The binder covers a mixed surface on an endonuclease, made of strands, the helices beside them and the loops in between. Aromatic and aliphatic side chains lie there among charged ones, most of them basic. The binder is an 88-residue minibinder that meets this surface with its first two helices.

Target sequence: MTISSWFIYILQCADKTYYTGITTDLDRRVEEHNSSAKGARYTRAKRPVRLVYSEPCDNRSEASKREHQIKKLTRSQKEGLVVGG

Starting binder sequence: SMSREEKIFSAVADVLLRVEYMRRDGLSRREIADRAIEDFDEAAREMGFRSYEEVRELAEREGEPKYGPLAVEAVRRFRRTVEELAAQ

This is the structural model for those sequences.
Amino acid sequence: MTISSWFIYILQCADKTYYTGITTDLDRRVEEHNSSAKGARYTRAKRPVRLVYSEPCDNRSEASKREHQIKKLTRSQKEGLVVGG
Amino acid sequence: SMSREEKIFSAVADVLLRVEYMRRDGLSRREIADRAIEDFDEAAREMGFRSYEEVRELAEREGEPKYGPLAVEAVRRFRRTVEELAAQ
Repeated sequence: MTISSWFIYILQCADKTYYTGITTDLDRRVEEHNSSAKGARYTRAKRPVRLVYSEPCDNRSEASKREHQIKKLTRSQKEGLVVGG
Repeated sequence: SMSREEKIFSAVADVLLRVEYMRRDGLSRREIADRAIEDFDEAAREMGFRSYEEVRELAEREGEPKYGPLAVEAVRRFRRTVEELAAQ
């Protein structure tokens, strides 16, 4: 069993739009998005946000590739990940 | 195992490659700059720093004797890239 140090995640913003990112610590990053100046400009404008999907990844490079794939999905496809996750 | 210099260099290379993907995907320059900083911030935390800002400040202050020439130049290149993107 491999313990991953990286996650790809999807947040749902207050306006129901999705934000995709990668992180080493899901809880810390969600908290930053909701309450810190270190949150992304996009999500700061649309607080509160909720974690609606995550998946682990073995390393930063793979997480980056996966994030890129997920960002290209349509909204309907992303909703499929969220329900299936 | 990778040295700190190599880790910083590799992290910058990864993020700059993603900048190119974002350009091809048509994201605005401001969005690309924001995302690049966010992505490098996560890499910095993996390496034991608090943030991109800390890496930049330390590389500037301590320089090549502490971090090596490849890491210092990588951080300078990253900074130039994001500042140029944000200048629009």

All structures and changes in binding described here come from computation, and none has been measured. Each design makes one substitution in the template, meaning the best binder so far, and is compared with it.

The starting binder is changed by D14W, in helix 1, where the aspartate forms a salt bridge with target R60. What follows is a large predicted enhancement of binding. The tryptophan lies against target W6, I22, R60 and S64. Elsewhere, binder E42 and E46 gain hydrogen bonds, while a few contacts fade, including that of binder Y21 with target H68. The likely lesson is that a broad ring covering nonpolar surface is worth more here than an exposed ion pair. This design becomes the template.

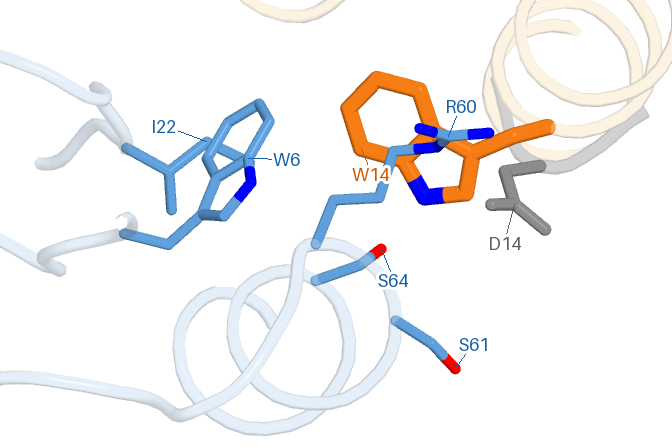
D14W with target W6, I22, R60, S61 and S64, showing the old side chain in gray, the new one in orange and the target's residues in blue. The close-ups each come from a single predicted structure, whose polar contacts are dashed; the description keeps to bonds found in a majority of the models.

One turn along helix 1, R18G removes an arginine that rests against target S64, hydrogen bonds to it and forms a salt bridge with target E67. The predicted change in binding is a large decrease. The binder settles in a different pose, with the glycine only grazing target Y19. Glycine cannot replace the arginine's polar contacts, and its flexibility may also weaken the helix. The template keeps R18.

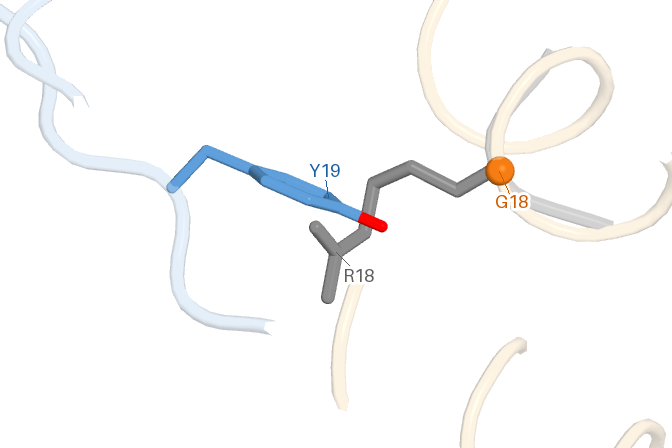
R18G near target Y19, with the old binder laid onto the new pose.

If we instead introduce R18H, replacing that same partner of target S64 and E67, what we see is much looser predicted binding. No reliable placement of the binder emerges, so the histidine's contacts cannot be read. Histidine is shorter than arginine and mostly neutral. Together with the glycine result, this suggests that the position needs both reach and positive charge, and the substitution is dropped.

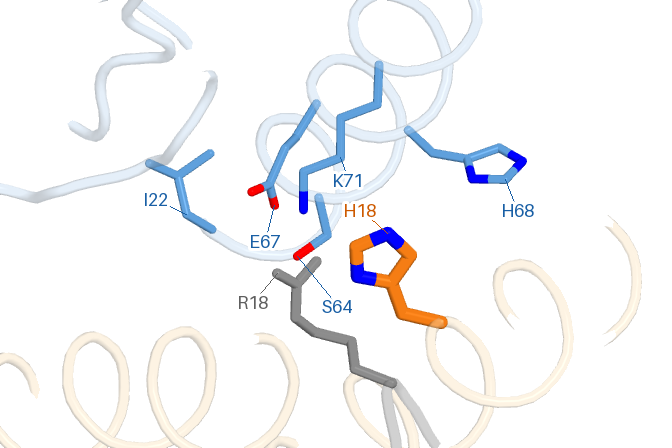
R18H with target I22, S64, E67, H68 and K71.

In helix 2, D41E lengthens an aspartate that only brushes target K38. What happens to predicted binding is that it stays about where it was. The glutamate makes the same marginal contact. With the charge conserved and no new partner engaged, there seems little to gain or lose, and the template is unchanged.

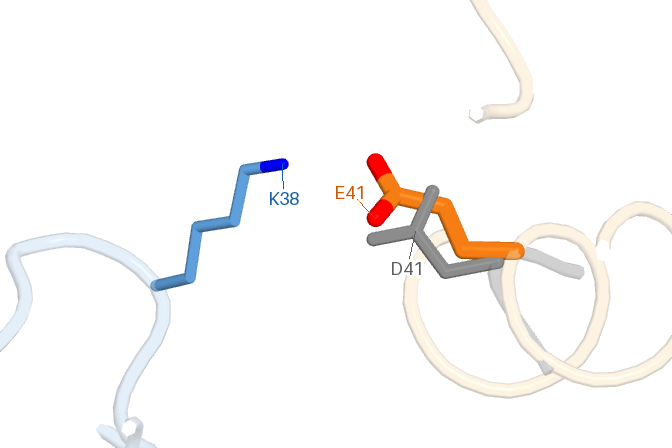
D41E beside target K38.

Next door, E42M replaces a glutamate that sits against target W6 and T23, hydrogen bonds to T23 and T24, including the T24 backbone, and pairs with R28. In this binder, the substitution reduces predicted binding. Methionine still touches target W6 and T23 and adds I22, but the hydrogen bonds and salt bridge are gone, and binder R45 no longer leans on target R28. Extra nonpolar contact apparently cannot pay for a well-matched polar network. E42 stays.

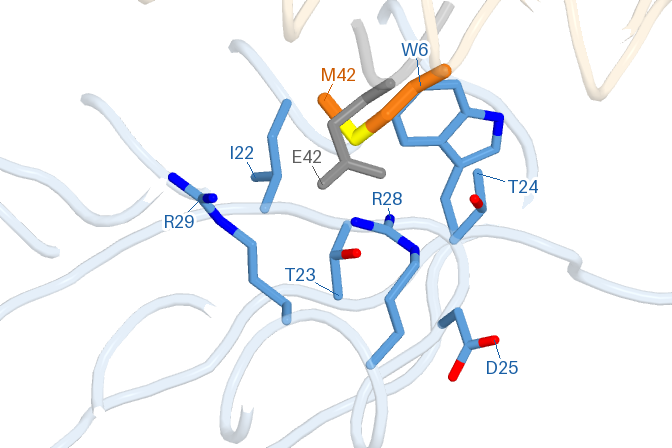
E42M with target W6, I22, T23, T24, D25, R28 and R29.

The binder is next changed by D25E, in helix 1, where the aspartate is just within reach of target H68. What follows for predicted binding is essentially no net effect. Glutamate also only skims H68, so this looks like a peripheral position that accepts either acid. The template retains its aspartate.

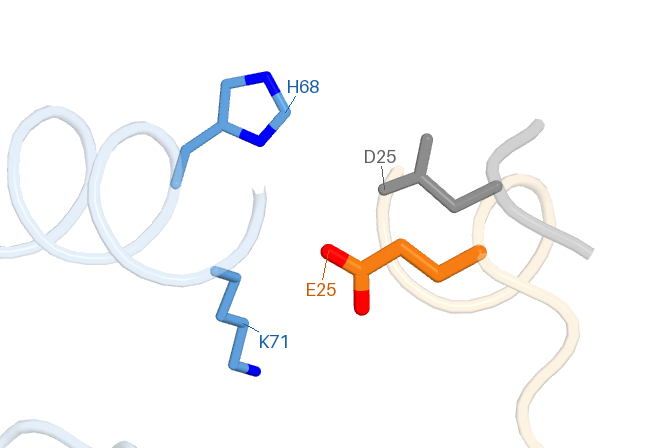
D25E near target H68 and K71.

E46G, in helix 2, removes a glutamate that hydrogen bonds to target S5 and W6, lies against the W6 ring and forms a salt bridge with R60. The computed change in binding is a decrease. Glycine has no lasting contact with the target, and a new backbone hydrogen bond between binder S10 and target R60 does not make up the difference. The probable cost is the loss of a side chain against W6, perhaps with some loss of helix stability. The design is set aside.

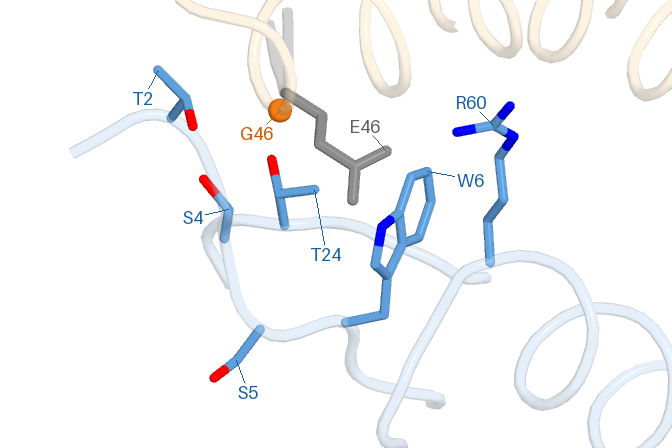
E46G with target T2, S4, S5, W6, T24 and R60.

If we introduce E46H, giving up the same links to target S5, W6 and R60, we see roughly steady predicted binding. The histidine nestles against target S4, W6 and T24, without the hydrogen bonds or the salt bridge. Comparison with glycine suggests that this position needs to cover the surface around W6, and that a ring can stand in for the charged group. With no clear gain, the template keeps E46.

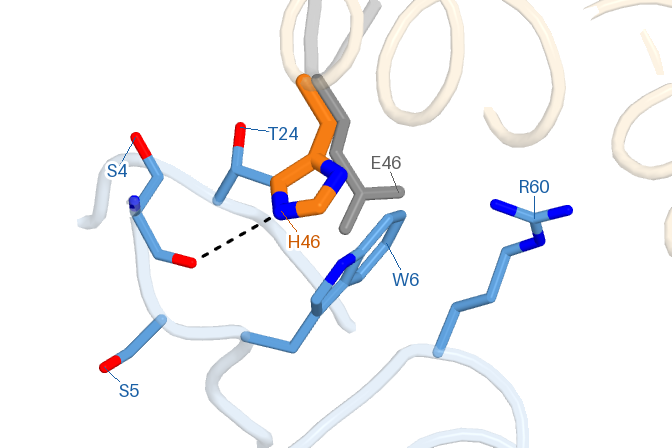
E46H with target S4, S5, W6, T24 and R60.

R45L, also in helix 2, replaces an arginine that forms a salt bridge with target E32 and rests against R28, with its positive charge near those of target R28 and K38. What happens to predicted binding is that it goes up. Leucine keeps the contact with R28. Binder D25 also gains a hydrogen bond to target H68, and binder R35 regains one to the backbone of target T20. Relief of charge repulsion probably outweighs the lost salt bridge, while leucine suits both a helix and the aliphatic stem of a neighboring arginine. The template now carries D14W and R45L.

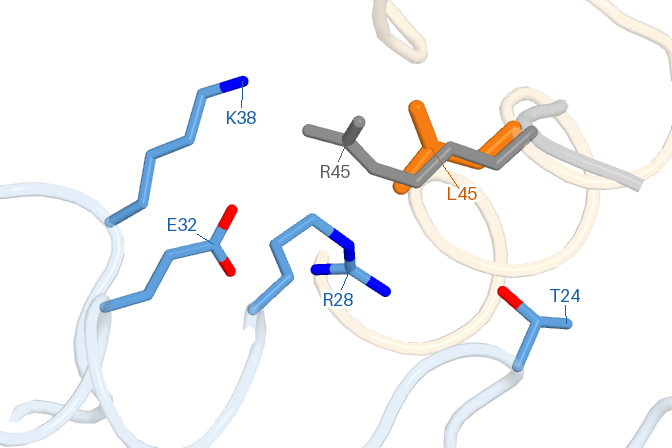
R45L with target T24, R28, E32 and K38.

Back in helix 1, A11V enlarges an alanine that makes only glancing contact with target R60. In this binder, the substitution sharply reduces predicted binding. Valine touches R60 just as lightly, but binder W14 loses a hydrogen bond to the backbone of target R60, and binder L45 loses contact with target R28, although binder Y21 returns to target H68. The contacts at position 11 do not explain so large a drop. A branched side chain, less suited to a helix, may disturb the seating of W14 one turn away. A11 is retained.

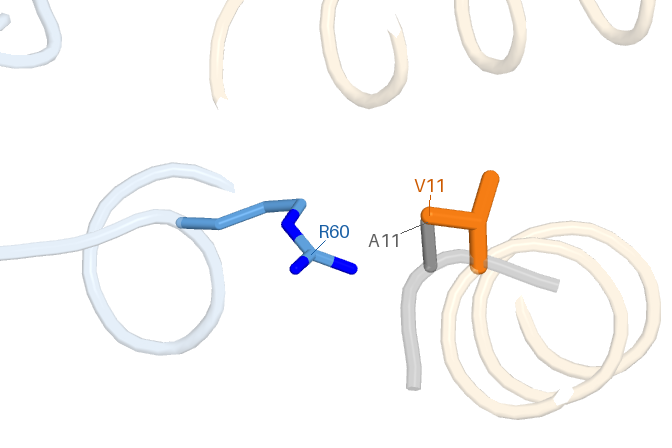
A11V beside target R60.

The binder is changed by D39I, in helix 2, where the aspartate has only slight contact with target I22. What follows is a large predicted impairment of binding. The complex no longer takes a dependable arrangement, and the old contact is too small to explain why. Isoleucine might crowd the interface, or the aspartate might help position nearby binder arginines, but both ideas are conjecture. The template is left as it is.

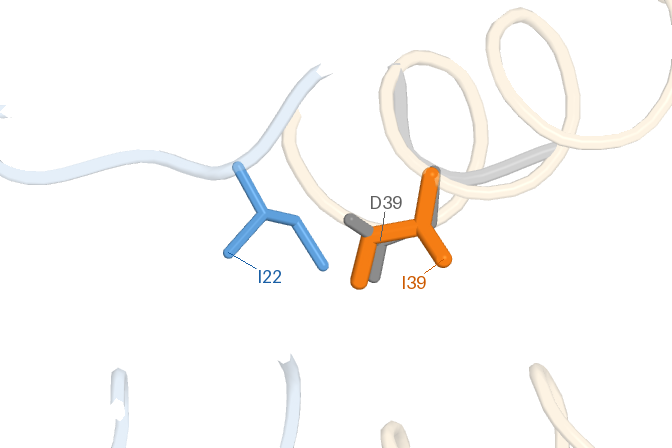
D39I near target I22, with the variant laid onto the earlier design's pose.

E38K reverses the charge of a helix 2 glutamate that hydrogen bonds to target Y19, pairs with R29 and touches A40. The predicted change in binding is a steep decrease, and the binder's position on the target becomes uncertain. A lysine in the old pose would face target R29 with the same charge and could not accept a hydrogen bond from Y19, which plausibly accounts for the result. E38 stays.

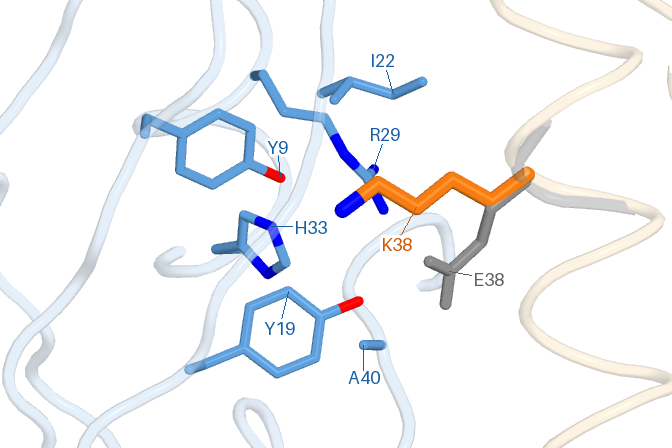
E38K with target Y9, Y19, I22, R29, H33 and A40, the variant laid onto the earlier design's pose.

D25R replaces the helix 1 aspartate that, in the current template, hydrogen bonds to target H68. If we introduce it, we see far looser predicted binding, with no trustworthy pose to inspect. Since glutamate is tolerated here, charge is a likely cause, although bulk may contribute: the arginine would approach target H68 and its basic neighbors K71 and K72. The substitution is not carried forward.

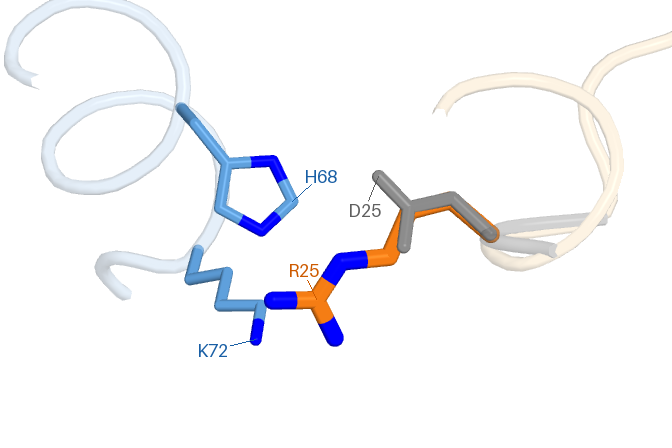
D25R with target H68 and K72, the variant laid onto the earlier design's pose.

E31W, in helix 2, replaces a glutamate that has no persistent partner on the target. What happens to predicted binding is that it rises. The tryptophan settles against target Y19 and Y42, while binder D25 loses its hydrogen bond to target H68. The gain probably comes from covering aromatic surface that the glutamate leaves unused, at little cost in existing contacts. E31W joins D14W and R45L in the template.

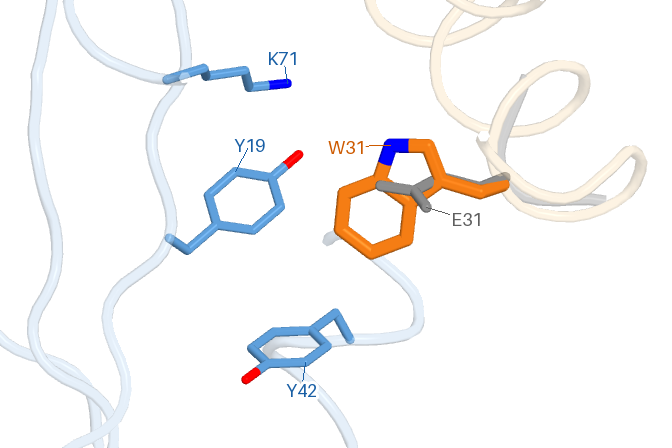
E31W with target Y19, Y42 and K71.

One turn further along, D34E lengthens an aspartate that forms a salt bridge with target R41. In this binder, the substitution does not appreciably alter predicted binding. Glutamate keeps the salt bridge and also lies along the R41 side chain. The charge pairing seems to work at either length, with little return on the added contact, so the template keeps D34.

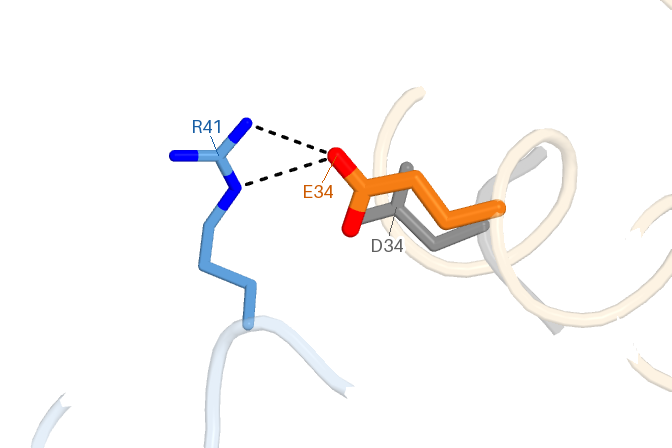
D34E beside target R41.

The binder is changed by R35H, in helix 2, where the arginine hydrogen bonds to the backbone of target T20 and forms a salt bridge with E67, close to the positive charge of target K71. What follows is a severe predicted impairment of binding. Histidine hydrogen bonds to target Y19 instead, and binder W31 loses its contact with that tyrosine. Added contacts from binder S10 to target R60 and from binder R18 to target S64 do not compensate. The arginine's reach to T20 and E67 apparently matters more than any repulsion from K71, and R35 is kept.

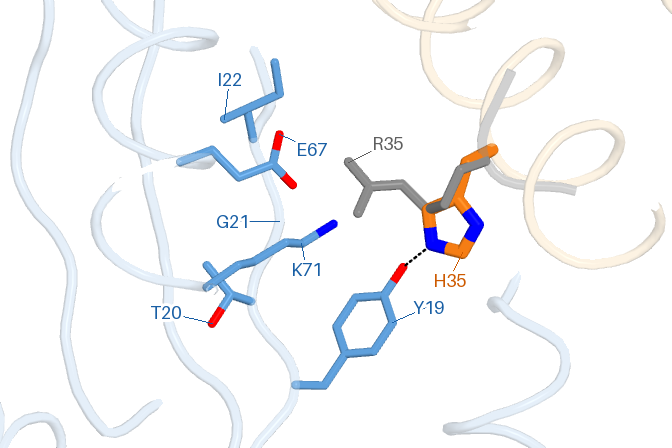
R35H with target Y19, T20, G21, I22, E67 and K71.

The best design overall combines D14W, E31W and R45L. It is predicted to bind far better than the starting binder, and its interface is modelled with confidence.

Final binder sequence: SMSREEKIFSAVAWVLLRVEYMRRDGLSRRWIADRAIEDFDEAALEMGFRSYEEVRELAEREGEPKYGPLAVEAVRRFRRTVEELAAQ

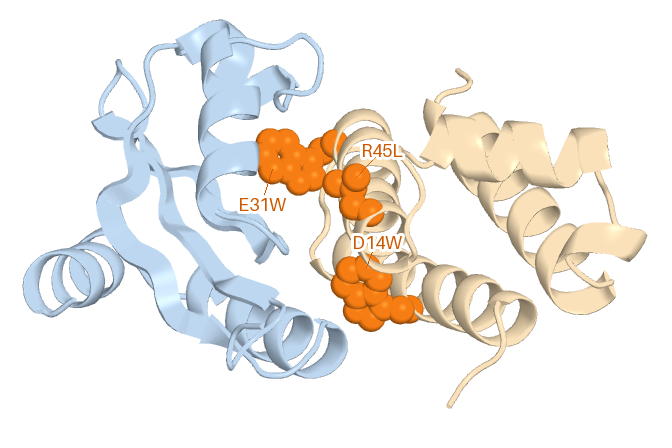
The whole final complex, with the target in pale blue, the binder in pale orange and the side chains that differ from the start as orange spheres.

For this target, the predictions favor large aromatic side chains at binder position 14, against target W6, I22, R60 and S64, and at position 31, against target Y19 and Y42. At position 45, beside target R28, they prefer nonpolar leucine to arginine. They favor keeping binder R18 and R35, both reaching target E67, along with binder E38 for target Y19 and R29, and binder E42 for target T23, T24 and R28. Position 46 needs a side chain that covers target W6, and either glutamate or histidine serves. Positions 25, 34 and 41 accept either acid.

The predictions argue against shortening the arginines at binder positions 18 and 35, placing positive charge at 25 or 38, putting glycine at 46, or trading the polar network of E42 for nonpolar contact. They also favor leaving binder A11 and D39 in place, since branched replacements fare much worse even though these residues hardly touch the target.